The binder covers a patch of a DUF4440 domain-containing protein where helices lie beside β-strands, presenting a mix of polar, charged and nonpolar side chains. All structures and binding effects here are computed predictions, not experimental findings.

Target sequence: MQDNKPIDRDIDIGIAERSIHQVHELIHTVFTQPAGAQAALQALMPQFSPEFSMVTTTGRLVGLDDVEQMFRRAAGQRPGLEICVCDMQPVWRDTAGLAMRYLETHRLDGVETSRRSVVILKRAGQGVLWHYLHETALG

Starting design, an 80-residue minibinder: QEEYRYTSSPESRLRALLLIAEAENARRSGRPIRLGINVDDFTEDEQRVLIAAFTRRFAQGQSLTEDEVRALVARVEAAR

Backbone model:
Amino acid sequence: MQDNKPIDRDIDIGIAERSIHQVHELIHTVFTQPAGAQAALQALMPQFSPEFSMVTTTGRLVGLDDVEQMFRRAAGQRPGLEICVCDMQPVWRDTAGLAMRYLETHRLDGVETSRRSVVILKRAGQGVLWHYLHETALG
Amino acid sequence: QEEYRYTSSPESRLRALLLIAEAENARRSGRPIRLGINVDDFTEDEQRVLIAAFTRRFAQGQSLTEDEVRALVARVEAAR
């Protein structure tokens, strides 16, 4: 398919926004639903490219296998967690990829934490895959 | 203070739950499963009812099998 005609337009921002919301809904289910967490993880992991890596809020660089194991260890361990994703802004965009910056807030047991993140999403067919994530803790 | 949204929209939440159900049913059957349920066909109140029902099944340790998802949807539609 791609061999017949090069893609010459930038990635649709709406597709990226939907991916960011969808991934965080899946993550929320992994963290909050002990019985449903495995199914949520099975839906979540295909959203990432095999080359995915990220820098966590503590500055650790981790790959996709590390991220999957983190979700497995944390599955169902935060019932009552609330996650809000807002302030989405594209900060770079071309035909192959898009970098989106956003704010992510967690609230659990009256404690609120936030991070501002940049995700690099790469085109995959008519959608996107998560390629890179960099989280900066706020406060 | 910062503007917060501490819960996702019902639309986004229900879409994620349906994706989870599809993944679980695909795993069980060994083939892709599409439920064919369009979130936009439901009002926000109906979406919240479905979300609550699906979440309750997870809390009870139960799967969202295709038949159970369709039964829950049918119940919501019958209540119209």

Each step changes the best design so far and is compared with it. Changed residues belong to the binder, and the residues they contact belong to the target.

I20, in the binder's first helix, rests against target L26, T29, A39 and A40. What does I20N do to binding? Predicted binding falls sharply, and no reliable pose emerges. Asparagine is probably too polar for this largely nonpolar patch.

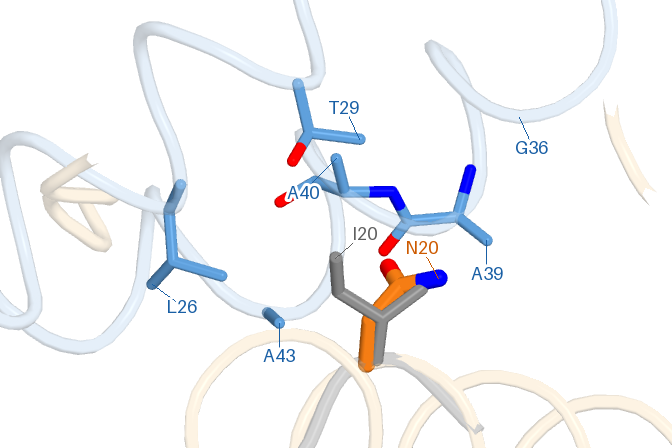
I20N overlaid on the earlier pose near L26, T29, A39 and A40, with the old side chain gray, the new one orange and target residues blue. Here and below, any dashes link polar atoms that lie close in one sampled model; the description keeps to bonds found in a majority of the models.

Binder E3 has no steady contact, Y6 touches E82 and hydrogen-bonds to R107 and E112, and R13 forms a salt bridge with E25 and a hydrogen bond to T29. Is E3Y+Y6R+R13M positive, negative or null for affinity? Strongly negative, the prediction says. The variant cannot be placed reliably. Losing the Y6 and R13 interactions may matter, but no single change can be blamed.

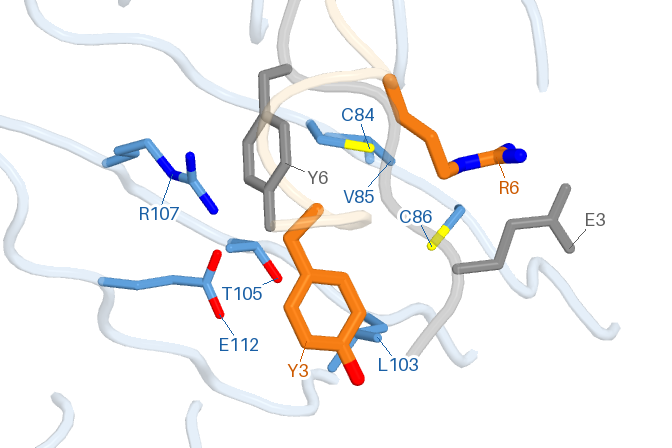
Y6R and E3Y overlaid on the earlier pose, near target C86, R107 and E112.

S8, in a binder loop, hydrogen-bonds to E25. Does S8K outperform the starting design? No, predicted binding is on par. Lysine finds no steady partner, which suggests that this hydrogen bond contributes little.

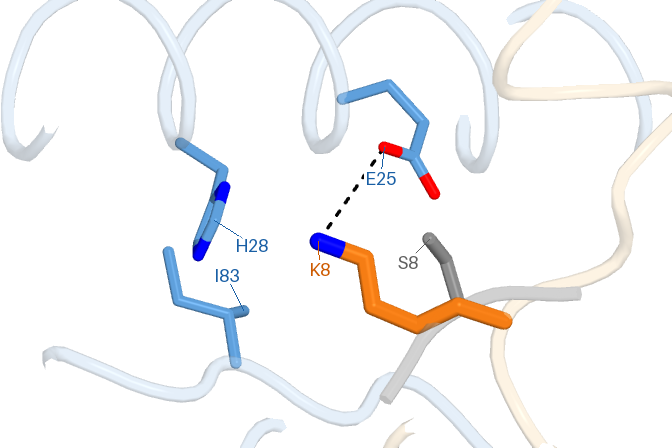
S8K with target E25, H28 and I83.

F58, in the binder's second helix, lies against Q33 and G36. How does F58Q affect binding? Computed binding is essentially unaltered. Glutamine only grazes T29, so the ring's contacts seem dispensable.

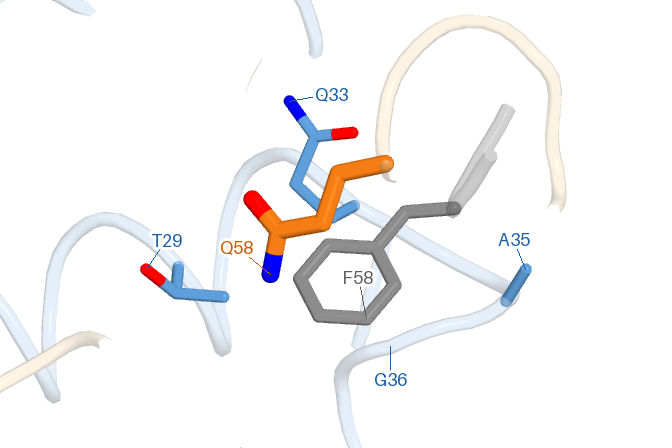
F58Q with target T29, Q33 and G36.

E3, in the binder's opening loop, has no lasting contact. Where does E3P leave affinity: higher, lower or level? Much higher, by prediction, and the change is carried forward. Proline packs against C86 and the pose shifts. Binder Y4 now meets H21 and forms a backbone hydrogen bond with V85, while binder Y6 hydrogen-bonds to H21. The binder gives up the bond from S8 to E25, along with the packing of R13 on E25 and of I20 on T29. Proline's rigid ring may help align the binder's strand with the target's.

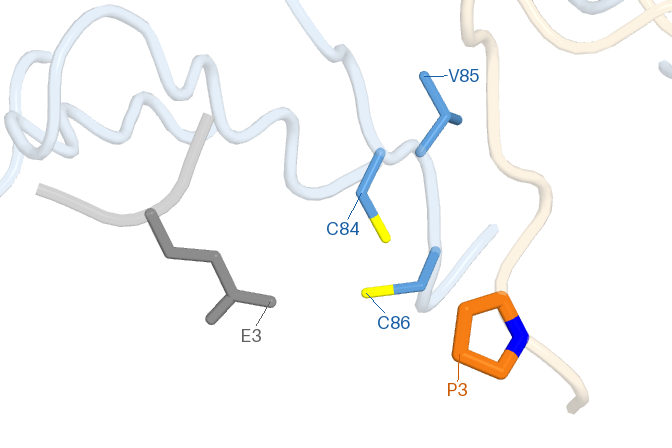
E3P with target C84, V85 and C86, the old binder overlaid on the new pose.

A16, in the first helix, lightly contacts E25, L26 and T29. Does A16L beat the best design so far? No, it is predicted to fall far behind. No dependable pose is found, probably because leucine needs more room than the facing helices leave.

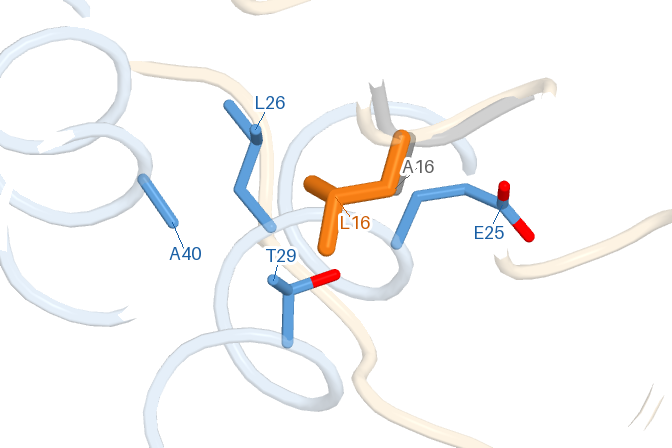
A16L overlaid on the earlier pose, near target E25, L26 and T29.

Binder loop residue R34 makes no steady contact. What is the consequence of R34L? Modelled binding stays about the same. Leucine does not engage the target either, as expected for a position outside the interface.

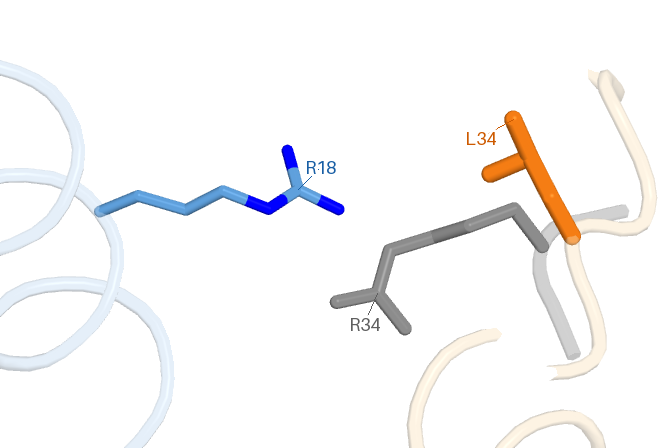
R34L with target R18.

Binder E2 and E24 lack steady contacts, while Y4, in the strand, touches H21 and pairs with the backbone of V85. How does E2R+Y4H+E24Q rate for affinity? Positive in the prediction, and all three changes are kept. Histidine preserves the tyrosine's contacts, R2 brushes V85, and Q24 brushes A39. Removing two negative charges may suit a site with several acidic residues, but the credit cannot be divided.

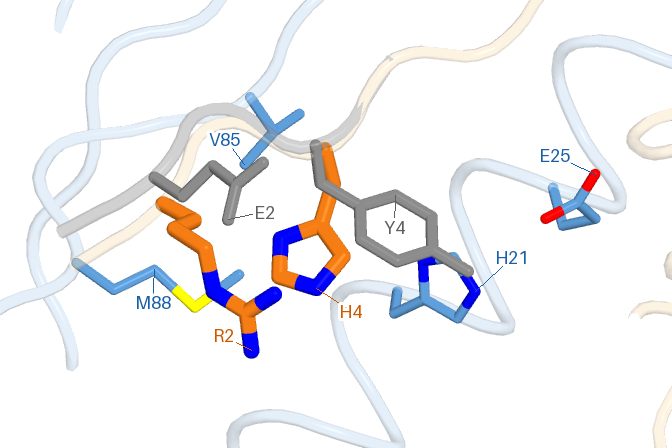
Y4H and E2R with target H21, E25, V85 and M88.

R2, in the opening loop, only just reaches V85. Is R2L an improvement? No, the two designs are computed to bind about equally. Leucine loses that contact, and binder R34 comes near the like-charged target R18. The arginine at position 2 appears to add little itself.

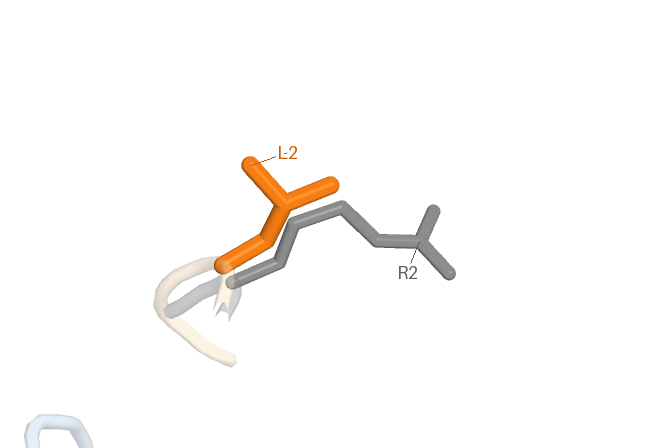
R2L, with no target residue close enough to be drawn.

R13, in the first helix, now packs against Q33 and hydrogen-bonds to it. What happens to binding with R13Q? It is predicted to hold roughly steady. Glutamine keeps the packing without the bond, so neither that bond nor the charge seems essential.

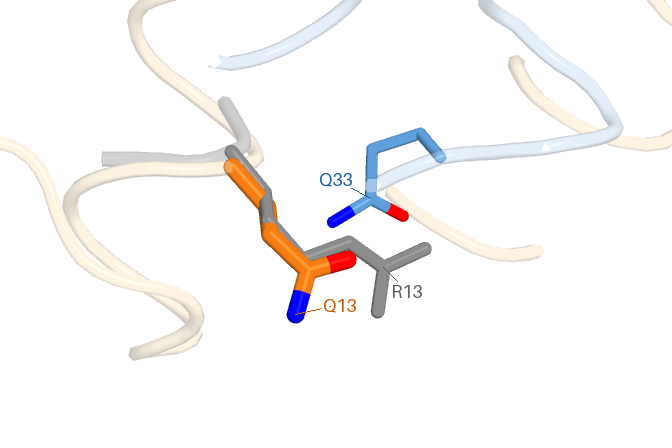
R13Q with target Q33.

Y6, in the binder's strand, now lies among H21, H24, E25, H28, I83 and V85. It hydrogen-bonds to H21 and, through its backbone, to H28 and I83. Is Y6S favorable, unfavorable or neutral? Highly unfavorable for predicted affinity. Serine merely grazes C84 and the pose shifts. Binder P3 loses C86 and H4 loses H21 and V85, while binder T7, S8 and R13 pick up E25. The large ring probably anchors the whole strand.

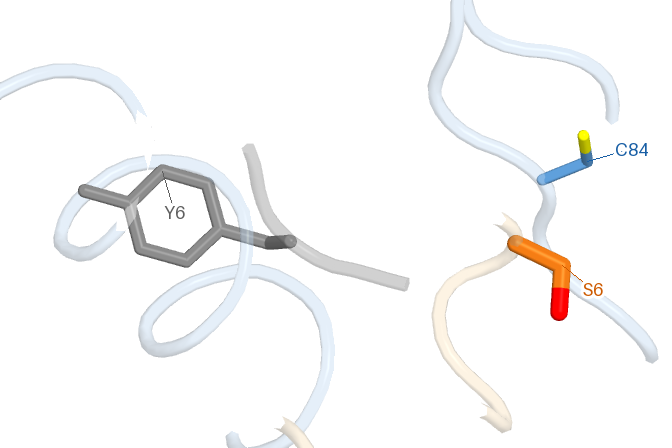
Y6S with target C84, the old binder overlaid on the new pose.

While binder Y6 fills that site, L19 in the first helix lies against Q22, E25 and L26, and Q24 skims A39. Does Y6T+L19Q+Q24W outperform the best design so far? No, it is predicted to underperform badly. It has no trustworthy pose. Given the previous step, losing tyrosine could be enough, though the other changes may contribute.

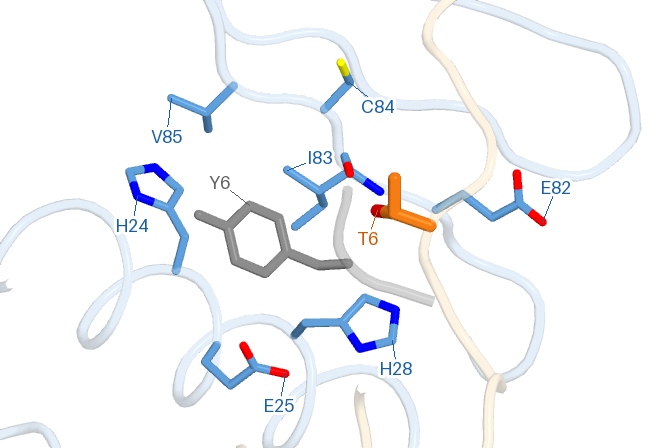
Y6T overlaid on the earlier pose, near target H24, E25, H28, I83 and V85.

S12, in the first helix, makes faint contact with E25. What does S12L mean for binding? A large computed reduction. Leucine packs against H21 and its backbone bonds to Q22, but the binder loses the contacts of P3 with C86 and R5 with C84, plus the bond from R13 to Q33. The added bulk seems to gain local contacts at the expense of more useful ones.

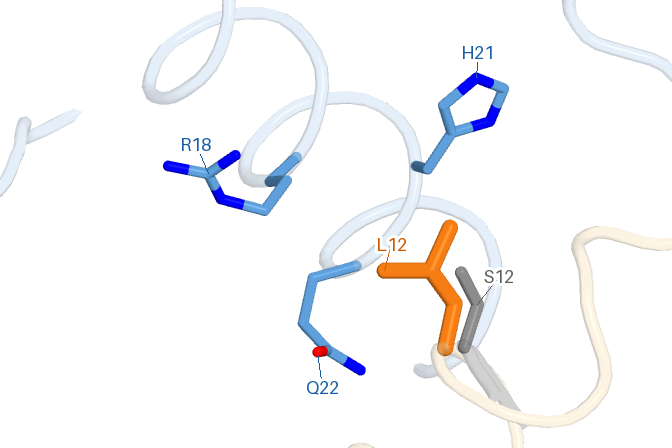
S12L with target R18, H21 and Q22, the old binder overlaid on the new pose.

Binder Q1 touches M88 and hydrogen-bonds to its backbone, T7 rests on E82, and R13 bonds to Q33. Is Q1N+T7S+R13Q positive, negative or null? Most likely null, going by the prediction. Asparagine keeps both M88 interactions and adds D87, S7 brushes H28, L81 and E82, and Q13 just reaches Q33. Binder R34 again nears target R18. These polar replacements apparently preserve what matters.

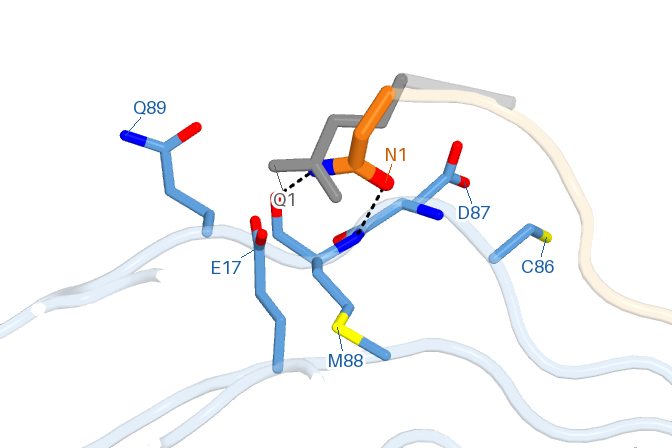
Q1N with target D87, M88 and Q89.

R27, in the first helix, hydrogen-bonds to the backbone of Q42. Does R27S bind better? No, its modelled performance is on par. Serine makes no steady contact, so this bond at the rim appears expendable.

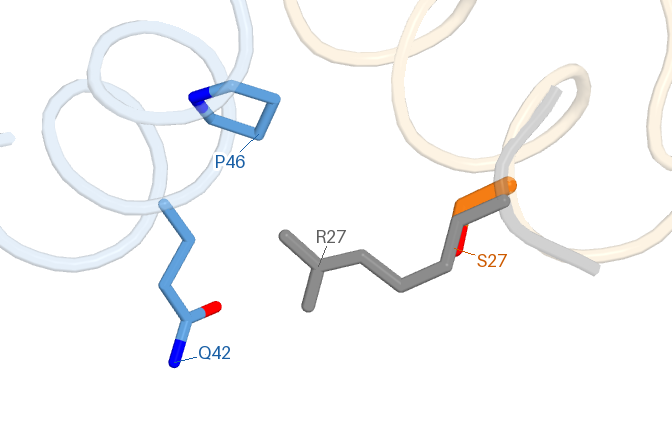
R27S with target Q42 and P46.

Binder S8 now sits lightly against H28, T32, Q33 and P79. How does binding respond to S8L? It drops steeply in the prediction, with no reliable pose. Lysine is tolerated here in the starting pose, so the likely explanation is that the shift with E3P puts this loop in tighter surroundings.

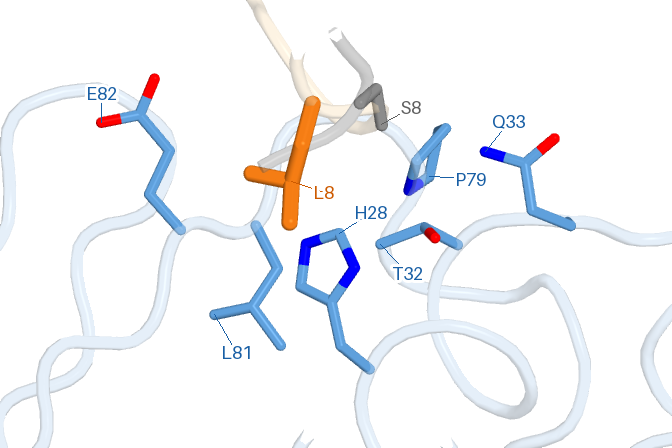
S8L overlaid on the earlier pose, near target H28, T32, Q33 and P79.

F58, in the second helix, now leans on A39. How does F58L rate? Positive for predicted affinity, and it is carried forward. Leucine still meets A39, while binder I20 loses its contact with L26. These contacts do not explain the gain.

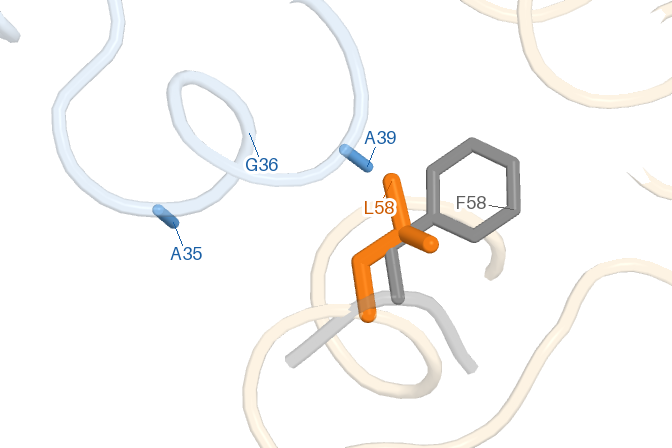
F58L with target A35, G36 and A39.

Q1, at the binder's N-terminus, packs against M88 and bonds to its backbone. Does Q1L surpass the best design so far? No, it is predicted to bind less well. Leucine holds no steady contact. Since asparagine keeps the bond in an earlier variant, an amide able to reach the target's backbone is probably what counts.

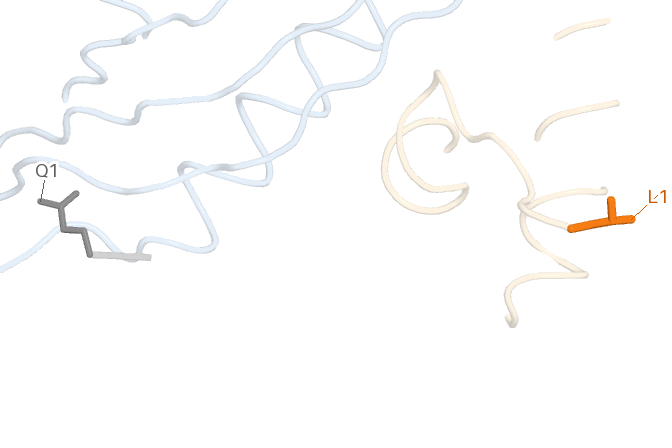
Q1L, the old binder overlaid on the new pose, with no target residue close enough to be drawn.

T7, just past the binder's strand, rests on E82. What effect does T7S have alone? Computed binding is about unchanged. Serine lightly contacts H28, L81 and E82, suggesting that threonine's methyl group matters little.

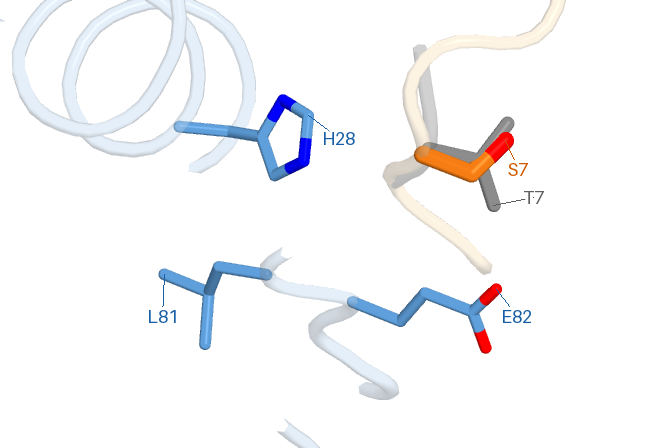
T7S with target H28, L81 and E82.

The best design overall carries E2R+E3P+Y4H+E24Q+F58L. It is predicted to bind far better than the start, and its interface is modelled with confidence.

Its sequence: QRPHRYTSSPESRLRALLLIAEAQNARRSGRPIRLGINVDDFTEDEQRVLIAAFTRRLAQGQSLTEDEVRALVARVEAAR

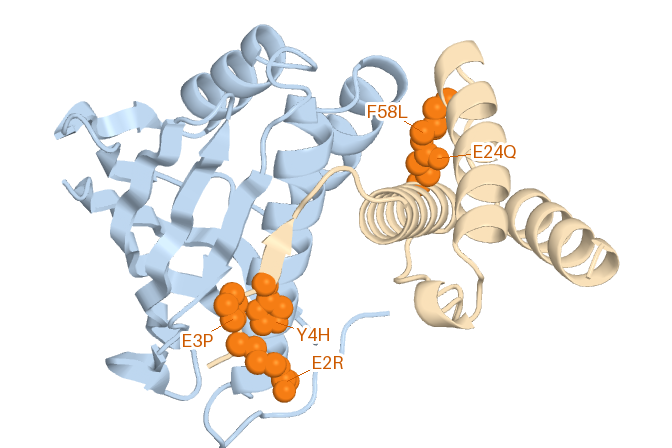
The whole final complex, with the target pale blue, the binder pale orange and side chains that differ from the start as orange spheres.

The predictions favor a binder that pairs a short strand with the target's strand, joining the backbones of binder H4 and Y6 to target V85 and I83. Position 6 appears to need a large ring such as tyrosine, lying among target H21, H24 and H28. Proline is favored at position 3, against target C86, and an amide at position 1, bonding to the backbone of target M88.

Along the binder's helices, the favored arrangement has L19 against target Q22, E25 and L26, a salt bridge from R15 to target E25, and nonpolar I20 and L58 over target A39. The roles of L19 and R15 rest on modelled contacts alone. Binder positions 2, 7, 13, 27 and 34 accept the single replacements tried. The predictions argue against shrinking Y6, making position 20 polar, removing the amide at position 1, or putting a bulky leucine at positions 8, 12 or 16, where small side chains seem to let the two proteins sit close.